# Substitutions in a minibinder against a DUF402 domain-containing protein

The target is a DUF402 domain-containing protein from Actinomycetes.

Target sequence: MRCYWDEDDIWFHFEVNAEGWVTRQIELQGPELTPIAAASLDEDDHRFGMTAELPVQEWEGHDPEQLTAEEFEQLWDMARRQIAARPA

Starting binder sequence: SKEEFRVAKEIHRKVNEFLREKGIPYYIGLDALIAYALLAYIEGNLKDYEKYVEKALKFAKKKFTEEQYELFKDYFYKALEELRKRVEEIRKKQ

Predicted structure:
Amino acid sequence: MRCYWDEDDIWFHFEVNAEGWVTRQIELQGPELTPIAAASLDEDDHRFGMTAELPVQEWEGHDPEQLTAEEFEQLWDMARRQIAARPA
Amino acid sequence: SKEEFRVAKEIHRKVNEFLREKGIPYYIGLDALIAYALLAYIEGNLKDYEKYVEKALKFAKKKFTEEQYELFKDYFYKALEELRKRVEEIRKKQ
């Protein structure tokens, strides 16, 4: 699923398990859709950010849109590559 | 470091669990702003750190009741101080 956060111009993209927990999370910012996060649950690499701390059922004020697994994987691969390529 | 990031994740969770315990509504954008502040701090980007703290407080002030906002603000500043102390301890032991 994905949702838009207009205050900071961020598109959030989520892989969600059957219990409602986010397992992977992509954040694209601005008109160029620049990746700023591509986080996986339990990963210890600060470059990629963090995942949501509450299950989706508890979220307020989001308007989710569905993504196919293929759409998510394409964005995930692109975001991981771009973030990993940035200077430290 | 990985250890500093684990501390930041622990604090990120503590802040969000505090809001949940107080019945304060959960917004994914606020969750993210808190994370951005914590990450900017451990990366040494103090300009971004200050920006994300301000953005988080501004969002909270707009969306929460006055009581909820004050609870968040107080706990958030305490959480940021905890991050500072624990990161300092990690760096002294390295």

All structures of the complex are computed models, and the binding outcomes drawn from them are predictions, not measurements.

1. The design F5Q+R13I+L30I ranks lower than the starting binder, which remains the template, the sequence in which further substitutions are made. In helix 1, binder F5 lies against target D44, D45, H46 and M50, whereas Q5 keeps only H46, hydrogen bonding to its backbone. R13I removes a salt bridge to target E53, while L30I improves contact with target W5. The losses probably outweigh the gains, although no single substitution can be blamed.

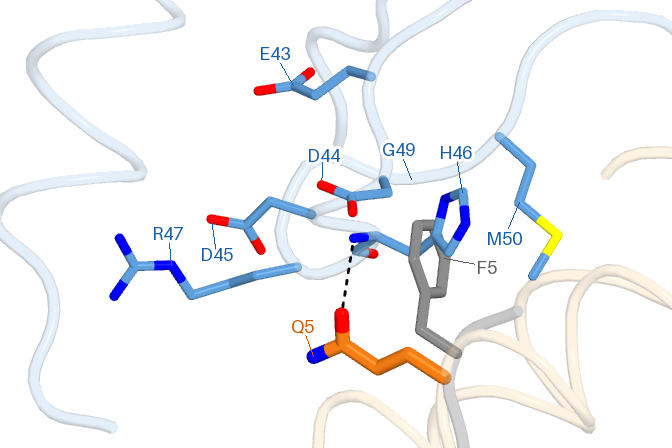
The F5Q site with target D44, D45, H46 and M50, showing the old side chain in gray, the new one in orange and target residues in blue. The close-ups each come from a single predicted structure, whose polar contacts are dashed; the description keeps to bonds found in a majority of the models.

2. Y26I is predicted to weaken binding and is not kept. Binder Y26, in the loop before helix 2, rests against target L54 and W59 and hydrogen bonds to the backbone of target E53. Isoleucine preserves the nonpolar contacts and a main-chain hydrogen bond with target E60, but has no hydroxyl to offer E53. Binder H12 also loses its hydrogen bond to that residue. The site appears to favor a side chain that combines bulk with a polar tip.

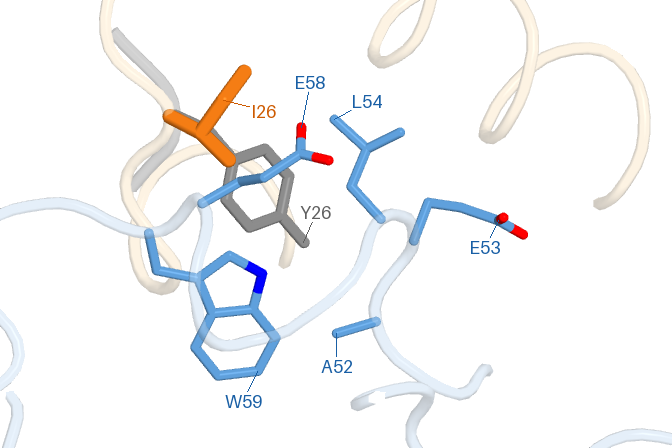
Y26I beside target E53, L54 and W59.

3. With F5R+R20I+A32W, the design comes out behind, and the template stands. Binder R5 hydrogen bonds to the target backbone at E43, D45 and G49 but gives up the contact F5 makes with target M50. R20I removes a salt bridge to target E58. In helix 2, binder W32 keeps alanine's contact with target F12, reaches D8, I10 and I36, and hydrogen bonds to E27. These additions may fail to repay the losses, which include the salt bridge from binder R6 to target D44.

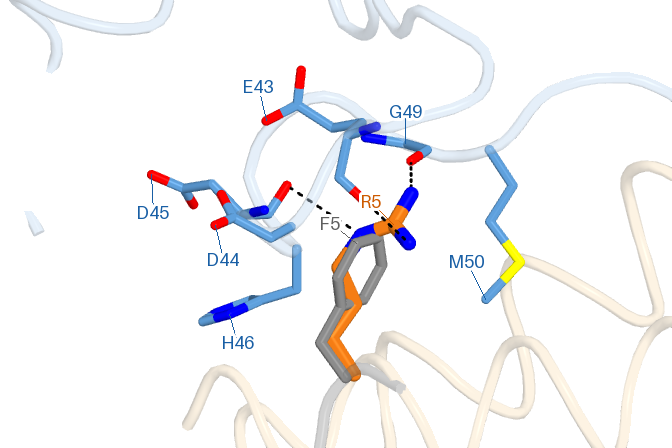
F5R among target E43, D44, D45, H46, G49 and M50.

4. F59Y leaves predicted binding about the same and is not adopted. In helix 3, either ring sits against target W5 and E7, and tyrosine adds a hydrogen bond to W5. Such a bond may bring little net benefit when it replaces bonds that both partners would otherwise make with water.

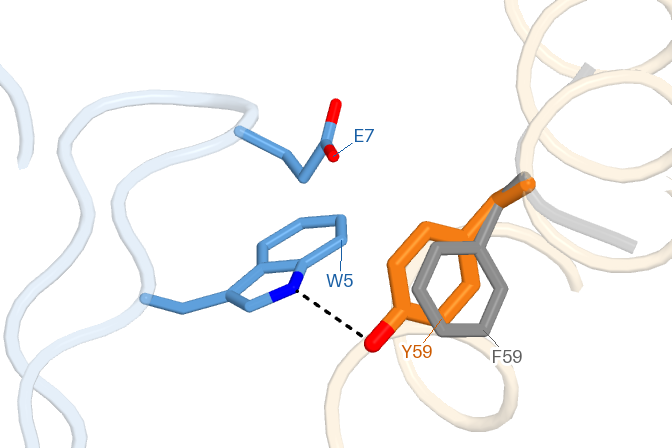
F59Y with target W5 and E7.

5. The K63N design ranks about level with the template, which is retained. Binder K63, in helix 3, has no persistent contact with the target, and asparagine only grazes target E7. The position seems too peripheral for this loss of charge to matter.

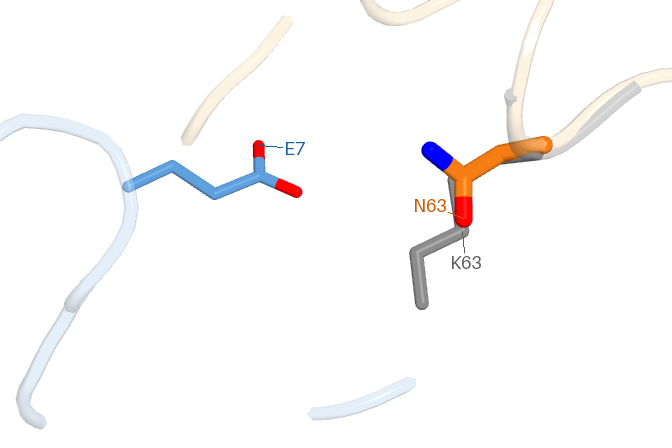
K63N near target E7.

6. E43Q in the binder makes no appreciable difference to the prediction and is set aside. Glutamate and glutamine are similar in shape, and at this helix 2 position both lean against target H46. That contact apparently does not depend on a negative charge.

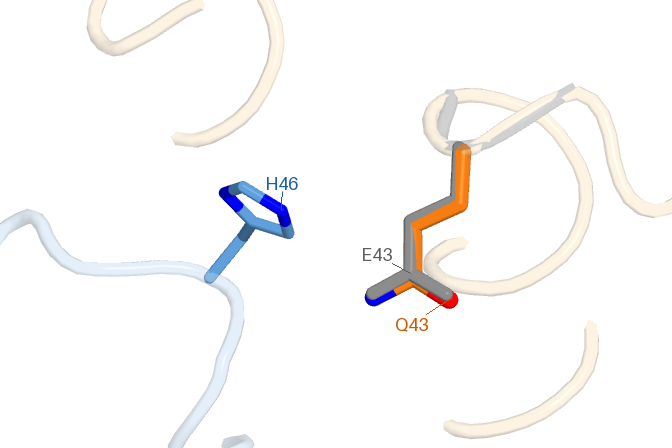
Binder substitution E43Q next to target H46.

7. H12K is predicted to strengthen binding, and this design becomes the template. Binder H12, in helix 1, contacts target M50 and E53 and hydrogen bonds to the latter. Lysine keeps both contacts, forms a salt bridge with E53 and adds a hydrogen bond to the backbone of target T51. Its flexible hydrocarbon stem and charged tip probably suit a surface where methionine lies beside an acid. The charge may also offset binder D31, which now sits close to the like-charged target E53.

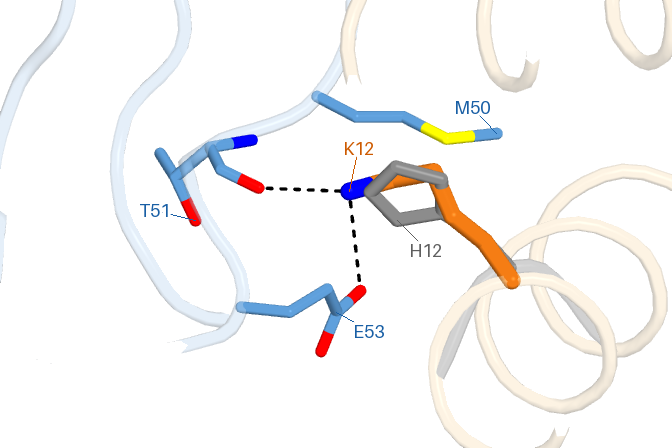
H12K with target M50, T51 and E53.

8. I28Y gives a better predicted binder and joins H12K in the template. At the start of helix 2, binder I28 meets target F12, F14, A52 and W59. Tyrosine leaves A52 but retains the aromatic partners, extends to target C3, W5 and H62, and hydrogen bonds to the backbone of target Y4. The likely explanation is that the larger ring fills this aromatic pocket more fully while its hydroxyl finds a polar partner.

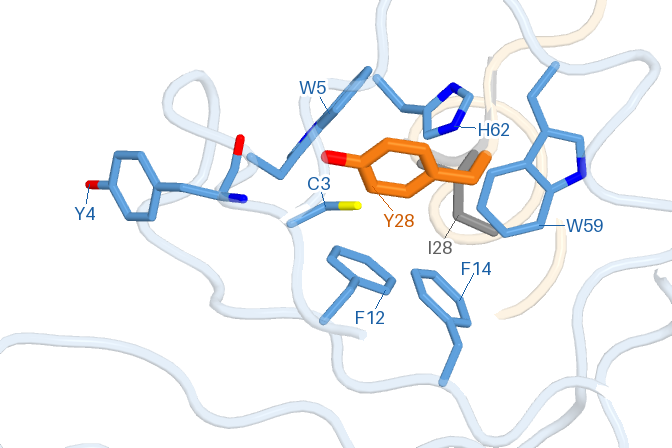
I28Y amid target C3, Y4, W5, F12, F14, W59 and H62.

9. The combination K12Y+Y26N+L39E ranks far lower than the template and is discarded. Binder Y12 stays against target M50 and E53 but lacks lysine's salt bridge and its bond to target T51. Binder N26 loses tyrosine's contact with target W59 and its bond to the E53 backbone. In helix 2, L39E gives up target H46 and, despite a new bond to the M50 backbone, brings a carboxylate toward an acidic target. Binder D31 also disengages from target E53. The large drop plausibly reflects accumulated damage along this stretch.

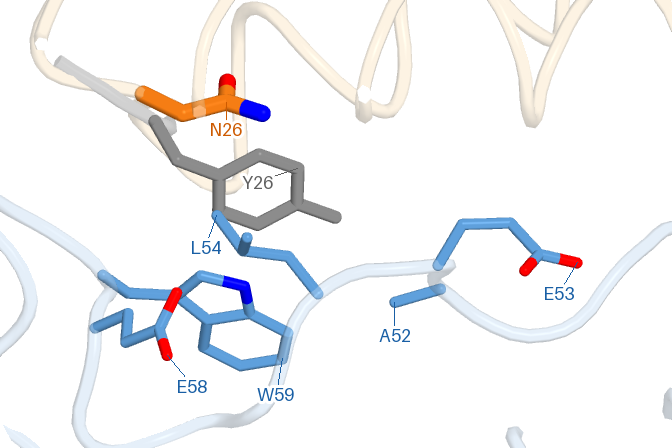
Y26N alongside target E53, L54 and W59.

10. With K62R, predicted binding is essentially unchanged, so the template keeps lysine. Either side chain at this helix 3 position forms a salt bridge with target E7, suggesting that the two positive groups serve about equally well in this setting.

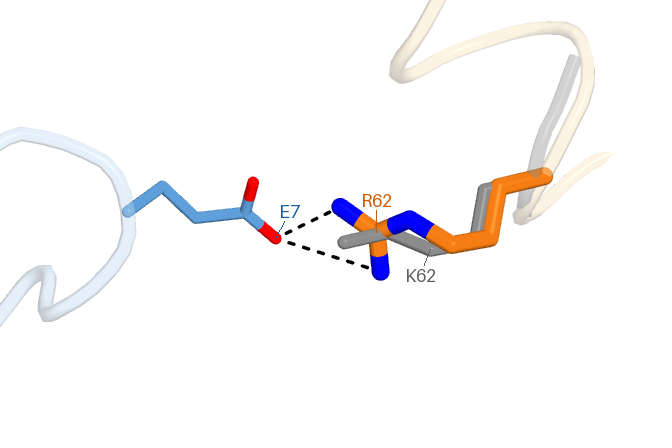
K62R and target E7.

11. K12N+Y28I+K62R produces a much poorer predicted binder and is not carried forward. Binder N12 hydrogen bonds to target E53, but the salt bridge and the bond to target T51 disappear. Y28I undoes the gain of design 8, withdrawing from target C3, Y4, W5 and H62. Because K62R preserves its salt bridge and is neutral alone, the substitutions at 12 and 28 are the probable causes.

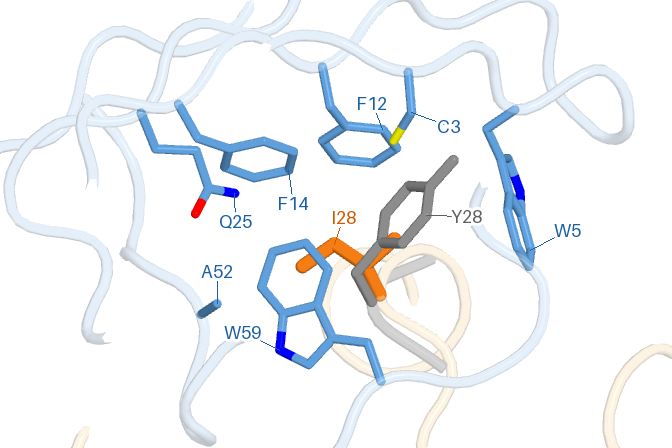
Y28I with target C3, W5, F12, F14, A52 and W59.

12. G29P comes out roughly even with the template and does not replace it. Near the start of helix 2, glycine only brushes target W5, whereas proline settles against it, as does binder L33. Proline is often tolerated in the first turn of a helix. However, binder Y28 loses its contact with target W5 and its bond to target Y4, so gains and losses may cancel.

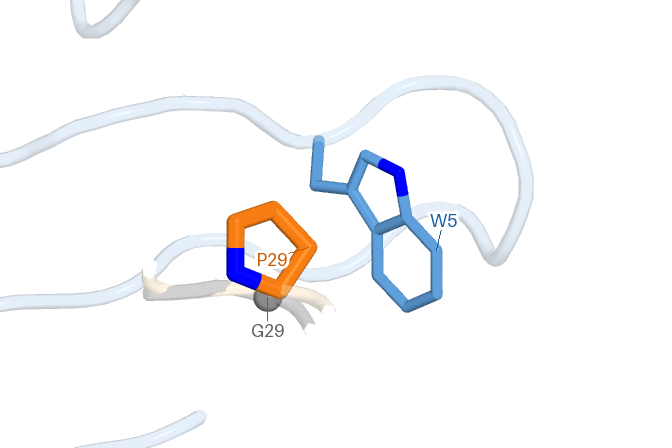
G29P beside target W5.

13. The substitutions A8K+R20Y+L33Y are predicted to weaken binding, leaving the template as it is. Binder K8 makes fuller contact with target M50 than alanine does, and Y33 hydrogen bonds to target W5 and D8, where leucine scarcely reaches D8. R20Y, however, removes the salt bridge to target E58 and most contact with L54. Design 3 also replaces binder R20 and falls behind, which suggests that the arginine matters, though neither design isolates it.

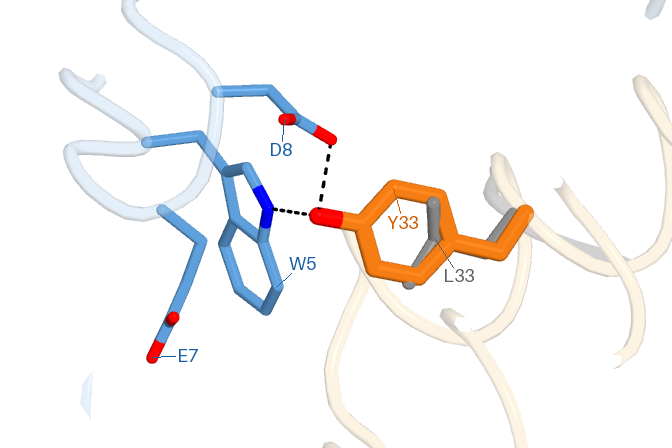
L33Y near target W5, E7 and D8.

14. L39I has little effect on the ranking and is not retained. Binder L39 touches target H46 and M50; isoleucine keeps M50 and exchanges H46 for G49, while binder E43 gains a hydrogen bond to target H46. Either branched nonpolar side chain seems adequate here.

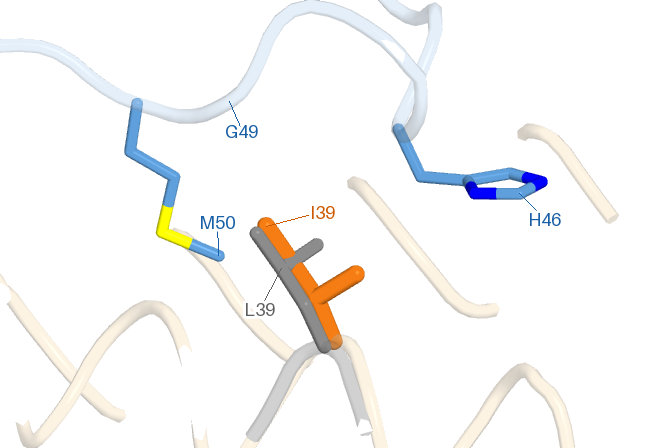
L39I with target H46, G49 and M50.

15. Binder substitution E43D yields a comparable predicted binder, and the template keeps glutamate. The shorter aspartate trades packing against target H46 for a hydrogen bond to it. Together with design 6, this suggests a position tolerant of modest changes in length or charge.

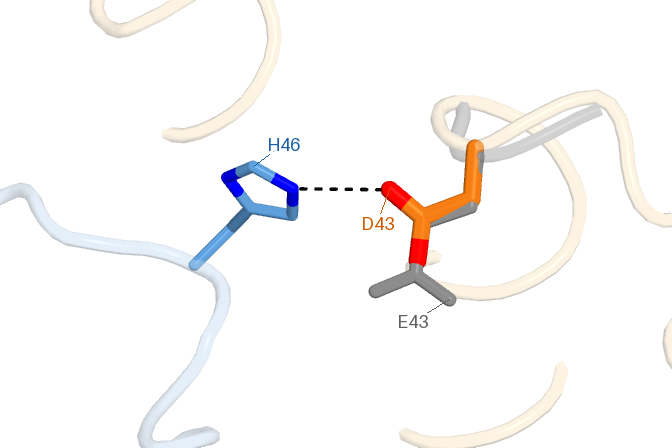
Binder substitution E43D beside target H46.

16. G29P+G44N+K62R comes out ahead in the prediction and becomes the template. As in design 12, binder P29 and L33 meet target W5, while Y28 loses its bond to target Y4. Binder R62 maintains the salt bridge to target E7, and loop position 44 makes no lasting target contact as either glycine or asparagine. Target D44 gains a salt bridge from binder K2 but loses one from K9. G29P and K62R are each neutral alone, and G44N is not tested separately, so the gain belongs to the combination. The contacts do not clearly explain it.

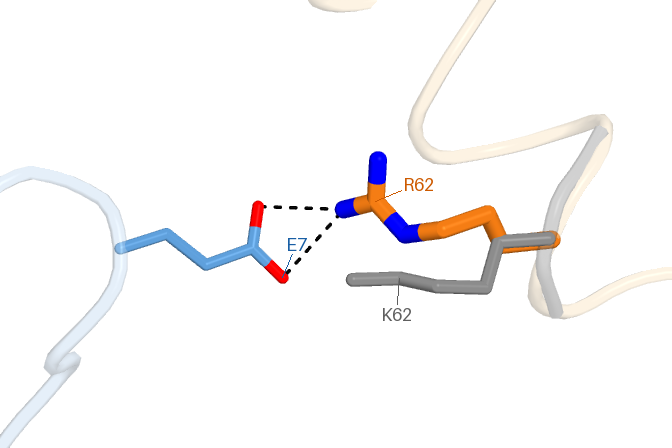
K62R shown with target E7.

The best design overall is design 16, which carries H12K+I28Y+G29P+G44N+K62R. It ranks far higher than the starting binder, and its interface is predicted with confidence.

Final binder sequence: SKEEFRVAKEIKRKVNEFLREKGIPYYYPLDALIAYALLAYIENNLKDYEKYVEKALKFAKRKFTEEQYELFKDYFYKALEELRKRVEEIRKKQ

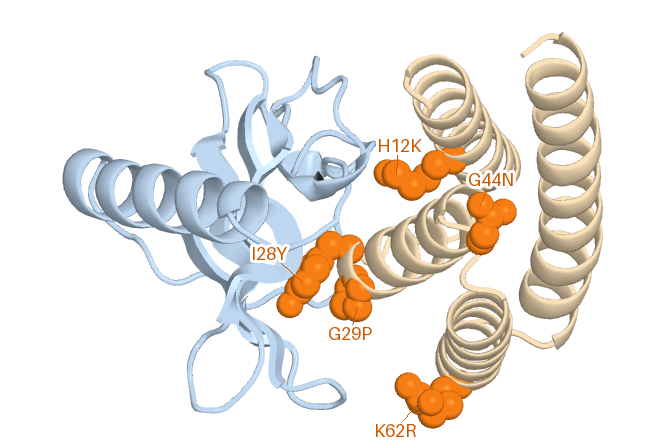
The whole final complex, with the target in pale blue, the binder in pale orange and side chains that differ from the start as orange spheres.

The predictions favor a binder that fills the target's aromatic pocket and meets the surrounding acids with positive charge. The clearest preferences are lysine at binder position 12, facing target M50, T51 and E53; tyrosine at 28, among target F12, F14 and W59; and tyrosine at 26, linking target L54 and W59 to the E53 backbone. Evidence from combined substitutions, which is less certain, supports phenylalanine at 5, arginine at 13 and 20, and a branched nonpolar residue at 39. Binder P29, N44 and R62 are favored as a set, while positions 43, 59 and 63 tolerate the replacements tried.

The substitutions to avoid, on these predictions, are those that shrink the binder's tyrosines at 26 and 28 or remove its salt bridges to target E53 and E58. A carboxylate at binder position 39 is also suspect. Added hydrogen bonds do not reliably improve predicted binding, particularly when they come at the expense of existing packing or charge pairs.